The binder, a nanobody, covers a largely hydrophobic helical surface on a resolvase HTH domain-containing protein from Methanobacteriaceae, along with an adjoining loop. The structures and outcomes that follow are a model's predictions, plausible but untested by experiment.

Target sequence: MISLGSGSLLKDDNTVKEEIYVNKPLSFSRIMELLEEYPHLKKITIPTSLFARISPKYLQALEELGVTVVSIEKKGRPKKYSEKDTHKVHDLLKSGYSPREISENLDIPLKTVYYLKKSPLKPGRKNKYTTDTVNEVKNLYKQGVSAKDISSKLDIPLRTVYSLLKR

Starting nanobody: QVQLVESGGGLVQAGGSLRLSCVVSGSISSLEVMGWYRQAPGKQRELVAAIFPNGLTAYVDSVKGRFTISKDNAKKTVYLQMNSLKPEDTADYFCNLALRPPVFEEVWGQGTQVTVSS

Numbering runs sequentially along each chain and follows no antibody scheme. The covered surface includes the target's Phe28, Met32, Leu35 and Glu36 on one helix, Tyr58, Ala61 and Leu65 on another, and Pro39 to Leu41 in the loop. All mutations are in the binder, and the starting design is the first running best.

## Variant 1

Phe52→Leu, Asn54→Leu and Arg100→Ile make the modelled interaction much weaker. In CDR2, Phe52 rests on the target's Phe28 and Ala61, while Asn54 is peripheral. In CDR3, Arg100 hydrogen-bonds to the backbone of target Leu41 and lies against Leu65. Isoleucine's side chain cannot make that bond, and leucine offers less surface than a phenyl ring. Either loss could explain why the variant has no reliable placement.

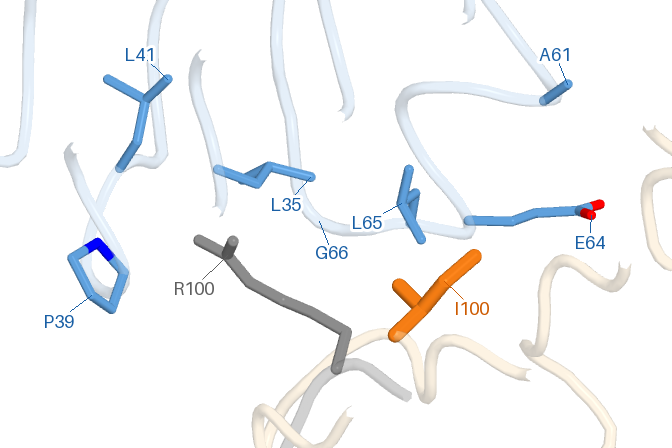
Arg100→Ile overlaid on the earlier pose near target Pro39, Leu41 and Leu65, with the old side chain gray, the new one orange and target residues blue. These views use one predicted model apiece and draw its polar contacts as dashes; the text counts only contacts that most of the models share.

## Variant 2

With Arg100→Leu and Pro101→Gly, the design is far inferior by the score, and its position is uncertain. Pro101 has no lasting contact to lose, although glycine may loosen CDR3. The likelier cost is the arginine's hydrogen bond to the target loop, which leucine cannot replace.

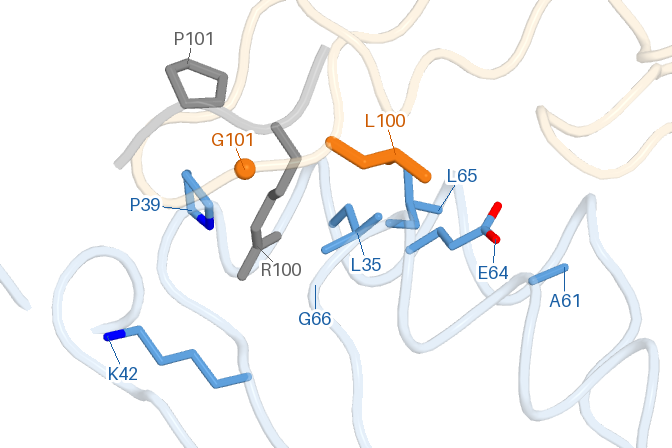
Arg100→Leu and Pro101→Gly on the earlier pose, near target Leu35, Pro39 and Leu65.

## Variant 3

Ala58→Phe with Glu106→Leu weakens the modelled interaction. The binder's Ala58 only grazes target Phe28, and Glu106 lies against target Met32 and Glu36. Removing a negative charge beside Glu36 looks helpful, but the phenyl ring at 58 may not fit. Without a dependable pose, the contacts cannot settle the cause.

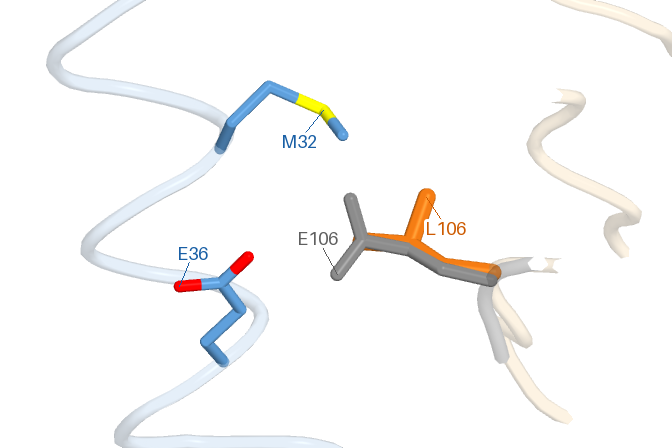
Glu106→Leu on the earlier pose, beside target Met32 and Glu36.

## Variant 4

Pro53→Ala, Pro102→Leu and Phe104→Ala give a much weaker modelled interaction and no clear binding mode. Neither proline has much contact with the target. Phe104, however, covers the target's Met32, Leu35, Glu36 and Pro39, and shares a main-chain hydrogen bond with Pro39. Alanine probably leaves that patch uncovered, and losing two prolines may add flexibility.

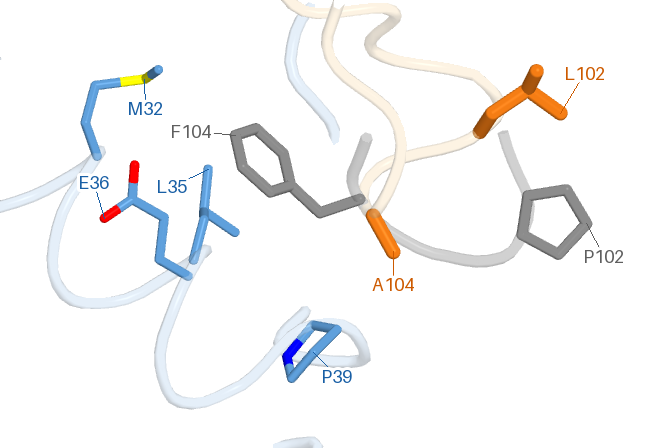
Phe104→Ala and Pro102→Leu on the earlier pose, with target Met32, Leu35, Glu36 and Pro39.

## Variant 5

The pair Leu56→Ala and Asn96→Gln is far inferior by the score. Leu56 leans on the target's Lys57 and Tyr58, whereas Asn96 just brushes target Met32. The model cannot place this variant with confidence, perhaps because a methyl group is too short to keep CDR2 against the lysine's aliphatic stem and the tyrosine ring.

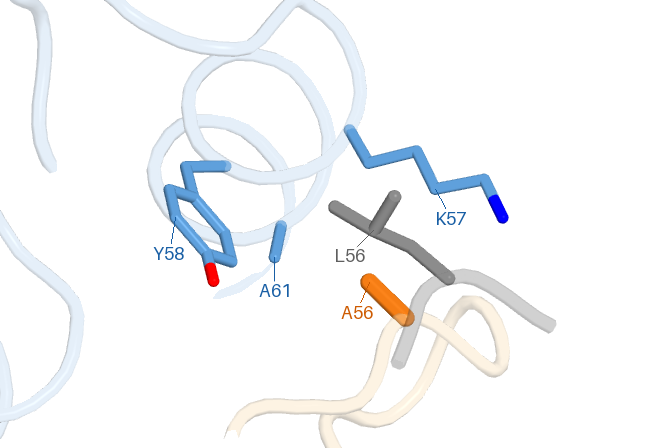
Leu56→Ala near target Lys57, Tyr58 and Ala61.

## Variant 6

Ala98→Ile, Pro101→Gly and Phe104→Pro make the modelled interaction much stronger, and this becomes the running best. The binder shifts on the target. Position 104 gives up the target's Met32, Leu35 and Glu36, and its main-chain hydrogen bond, to sit against Pro39 and His40. The binder's Val103 leaves those two residues, and Gly101 lightly touches His40. Ile98 skims target Met32, Leu35 and Glu36, where alanine reached only the first.

The binder's Val33, Leu47 and Ala50 now close around target Met32. Its Phe52 adds target Ile31, Met32 and Leu65, while Arg100 bonds to the backbone of target Pro39, Leu41 and Leu65. A reshaped CDR3 seems to let the nanobody seat more snugly, though no single mutation can be credited. Gly101 also appeared in variant 2, so its presence alone does not ensure a gain.

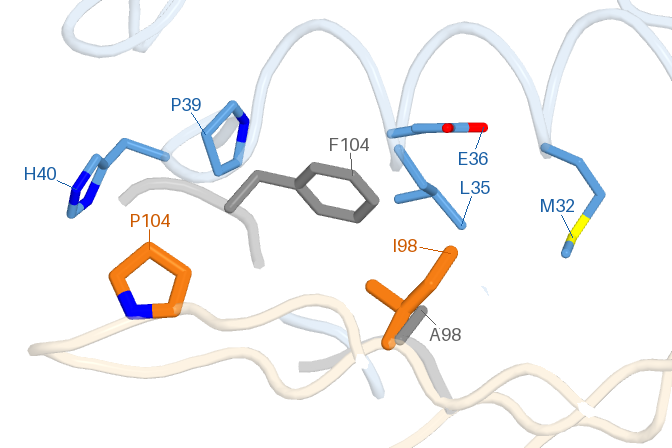
Phe104→Pro and Ala98→Ile, with the old binder laid onto the new pose, near target Met32, Leu35, Glu36, Pro39 and His40.

## Variant 7

Adding Val33→Tyr, Ala58→Met and Arg100→Lys sharply weakens the modelled interaction and leaves the pose unresolved. Val33 in CDR1 fits against target Met32 and Leu65, and Ala58 now meets target Phe28 and Tyr58, so larger residues may crowd both sites. Lysine keeps the charge at 100, but its single amino group probably cannot bridge backbone carbonyls as arginine's broad guanidinium does.

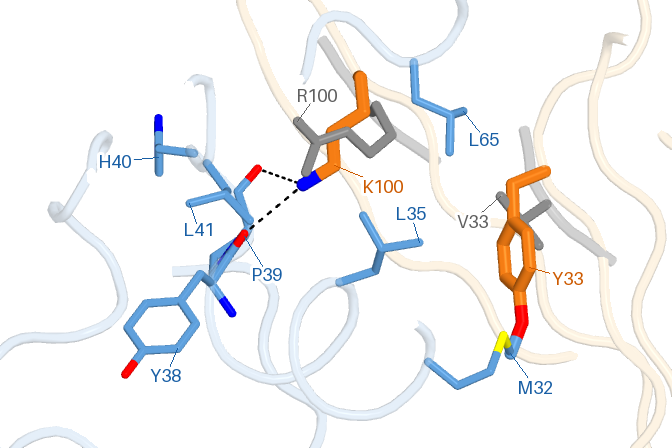
Arg100→Lys and Val33→Tyr, with target Met32, Pro39, Leu41 and Leu65.

## Variant 8

Ala50→Leu, Arg100→Pro and Pro104→Arg leave the design far inferior by the score, with no trustworthy pose. Ala50 sits close against target Phe28 and Met32, where leucine may be too large. Proline at 100 cannot donate hydrogen bonds, and arginine at 104 puts a long, charged chain where a compact ring met target Pro39 and His40.

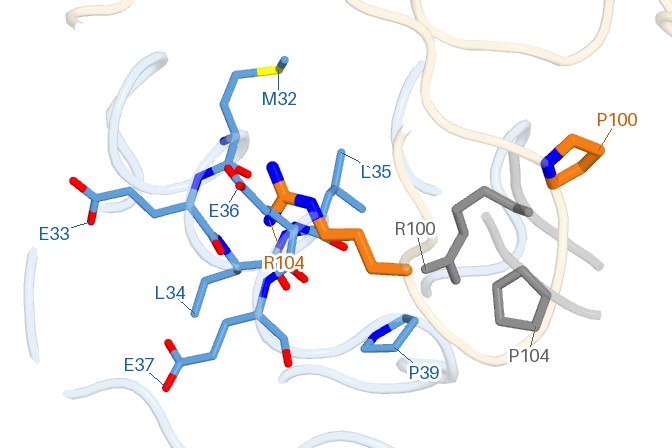
Arg100→Pro and Pro104→Arg on the earlier pose, near target Leu35, Glu36 and Pro39.

## Variant 9

The modelled interaction is much weaker with Glu32→Met, Phe52→Gln and Pro53→Lys. The binder's Glu32 hardly reaches target Leu65, but Pro53 rests on it, and Phe52 fills the hydrophobic surface between the helices. A polar amide is a poor substitute for that ring, which plausibly explains why no convincing pose emerges. The added lysine may contribute too.

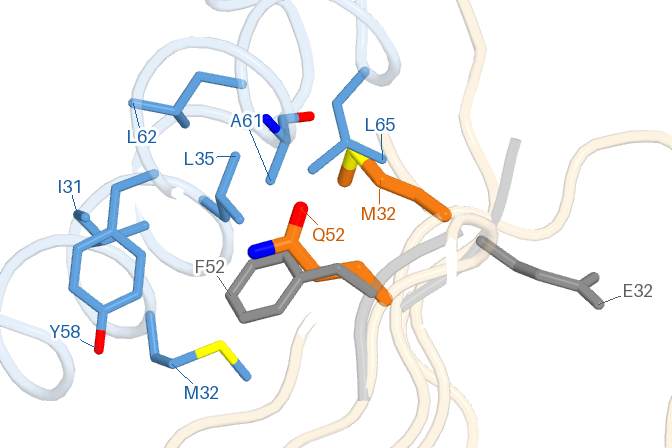
Phe52→Gln and Glu32→Met on the earlier pose, near the target's Ile31, Met32, Ala61 and Leu65.

## Variant 10

With Pro53→Ser and Thr57→Pro, the design is superior by the score and takes over as the running best. Ser53 only brushes target Glu64 and Leu65, easing the proline's contact with Leu65. The binder's position 57 has no persistent contact before or after, but Phe52 gains target Tyr58. The contacts explain little of the improvement, though relocating a proline may adjust CDR2 so that its aromatic ring settles better.

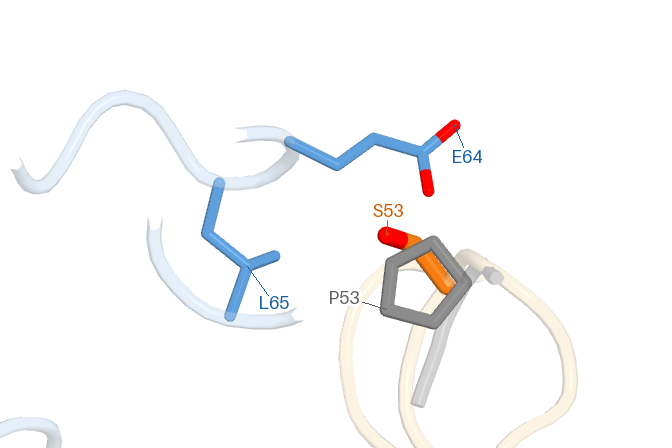
Pro53→Ser beside target Glu64 and Leu65.

## Variant 11

Asn54→Asp, Arg100→Leu and Pro104→Phe greatly weaken the modelled interaction, and the placement becomes doubtful. Asn54 lies on target Ala61, and aspartate would bring a negative charge near Glu64. Leucine again forfeits the arginine's hydrogen bonds. Phenylalanine served at 104 in the starting pose, but may not suit the shifted one.

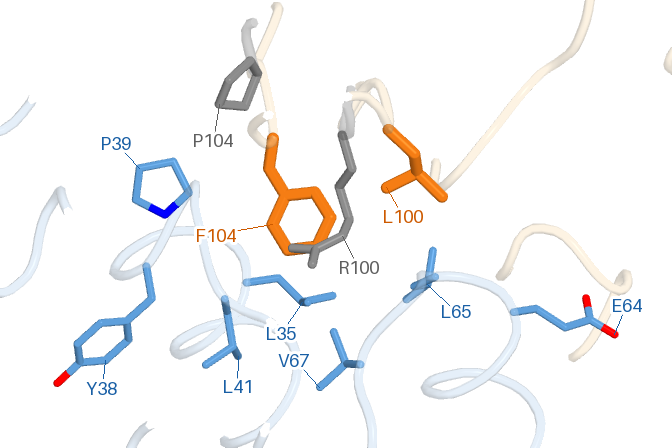
Arg100→Leu and Pro104→Phe near target Leu35, Pro39, Leu41 and Leu65.

## Variant 12

Phe52→Pro, Pro102→Phe and Pro104→Thr prove far inferior by the score. Proline cannot span the surface that Phe52 covers, from target Phe28 and Met32 to Tyr58 and Leu65. In CDR3, Pro102 skims target His40 and Pro104 rests on Pro39 and His40, so replacing both may also unsettle the loop. The model finds no firm arrangement.

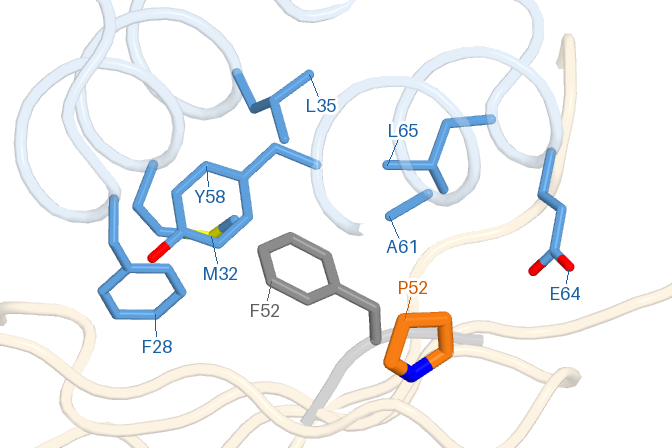
Phe52→Pro among target Phe28, Met32, Tyr58, Ala61 and Leu65.

## Variant 13

Ala50→Met and Leu56→Met make the modelled interaction much weaker, with an uncertain pose. Both keep hydrophobic character, which points toward shape as the problem. Methionine at 50 probably crowds target Phe28 and Met32, while at 56 it may fit target Lys57 and Tyr58 less well than branched leucine.

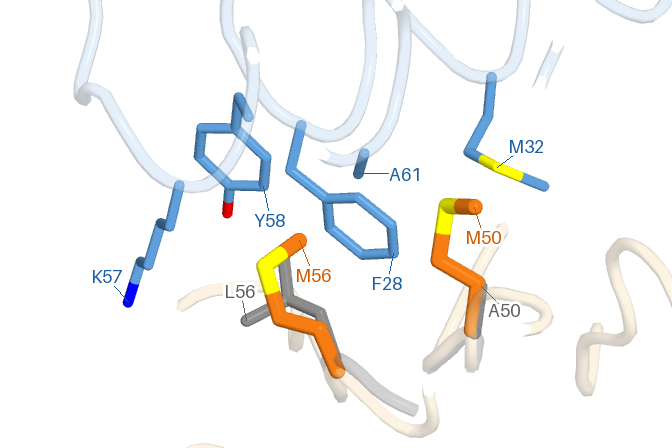
Leu56→Met and Ala50→Met on the earlier pose, with target Phe28, Met32, Lys57 and Tyr58.

## Variant 14

Under Ser53→His, Ala58→Trp and Tyr59→Trp, the modelled interaction weakens greatly. Here the new contacts can be read. The binder's Trp58 keeps target Phe28 but loses Tyr58, Trp59 loses the tyrosine's faint touch on Phe28, and His53 grazes only target Glu64.

The binder's Asn54 trades its contact with target Ala61 for a hydrogen bond to Glu64, and Arg100 gains target Leu35, but Phe52 loses target Ile31 and Met32. The added bulk appears to lever CDR2 off the hydrophobic centre, a cost the new contacts do not repay.

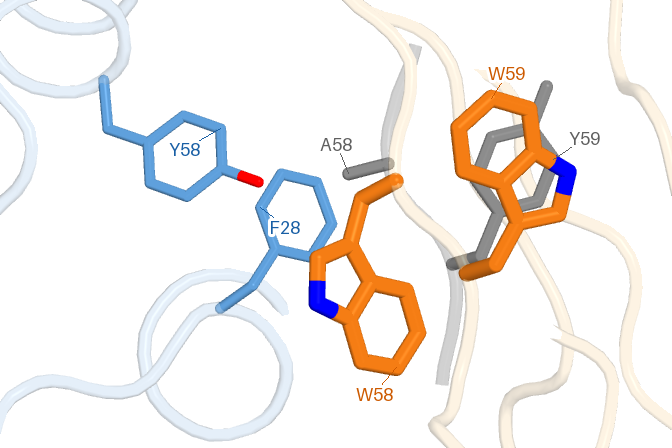
Ala58→Trp and Tyr59→Trp beside the target's Phe28 and Tyr58.

## Variant 15

By the score, Val33→Tyr, Gly101→Leu and Pro102→Leu are far inferior, and no reliable pose remains. As in variant 7, tyrosine may overfill the valine's space against target Met32 and Leu65. Gly101 and Pro102 make only glancing contact with target His40, so any cost there probably comes through loop shape.

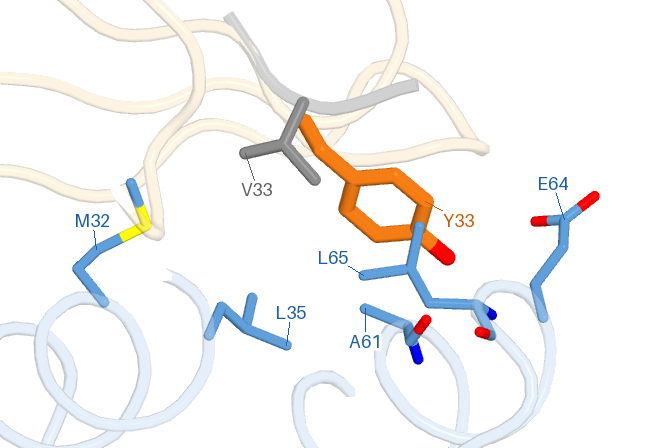
Val33→Tyr on the earlier pose, near target Met32, Leu35 and Leu65.

## Variant 16

Ala50→Tyr, Ala58→Tyr and Ile98→Tyr yield a much weaker modelled interaction that the model cannot position securely. The alanines already meet target Phe28, with Met32 beside one and Tyr58 beside the other, while Ile98 skims target Met32, Leu35 and Glu36. Three large rings probably hold the two surfaces apart.

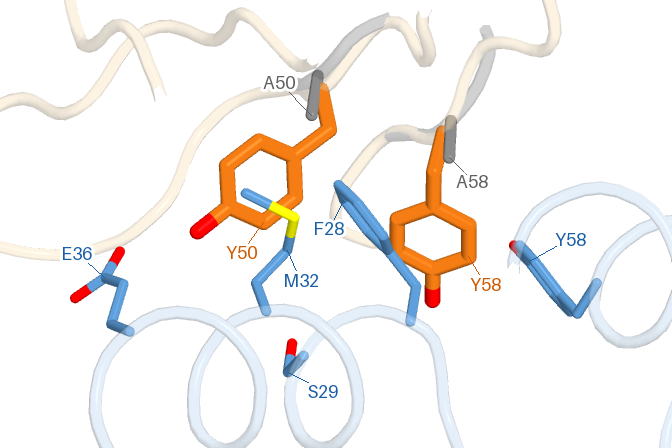
Ala58→Tyr and Ala50→Tyr on the earlier pose, near the target's Phe28, Met32 and Tyr58.

## The overall best

Variant 10 is the best design, carrying Pro53→Ser, Thr57→Pro, Ala98→Ile, Pro101→Gly and Phe104→Pro. Its modelled interaction is much stronger than that of the starting design, and its interface is predicted with confidence.

Final nanobody: QVQLVESGGGLVQAGGSLRLSCVVSGSISSLEVMGWYRQAPGKQRELVAAIFSNGLPAYVDSVKGRFTISKDNAKKTVYLQMNSLKPEDTADYFCNLILRGPVPEEVWGQGTQVTVSS

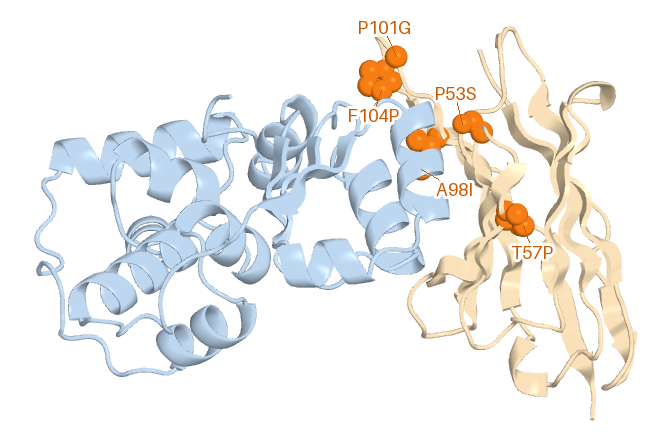
The whole final complex, with the target pale blue, the binder pale orange and side chains that differ from the start as orange spheres.

## What this target wants

The predictions favor close hydrophobic cover of the target's Phe28, Met32, Tyr58 and Leu65. On the binder, that means an aromatic Phe52 between the helices, compact Val33, Ala50 and Ala58 around it, and aliphatic Leu47, Leu56 and Val60 nearby. At the target loop, they favor the binder's Arg100 for backbone hydrogen bonds and Pro104 against Pro39 and His40, in a CDR3 that also has Ile98 and Gly101. In CDR2, they favor Ser53 together with Pro57. The binder's framework Tyr37 hydrogen-bonds to target Glu36, and its Glu106 remains near that same negative charge, with the value of removing it unresolved.

The predictions argue against enlarging binder positions 33, 50 or 58, and against replacing Phe52, Leu56 or Arg100, even with similar residues. Because every variant combines mutations, these preferences are inferred from recurring patterns.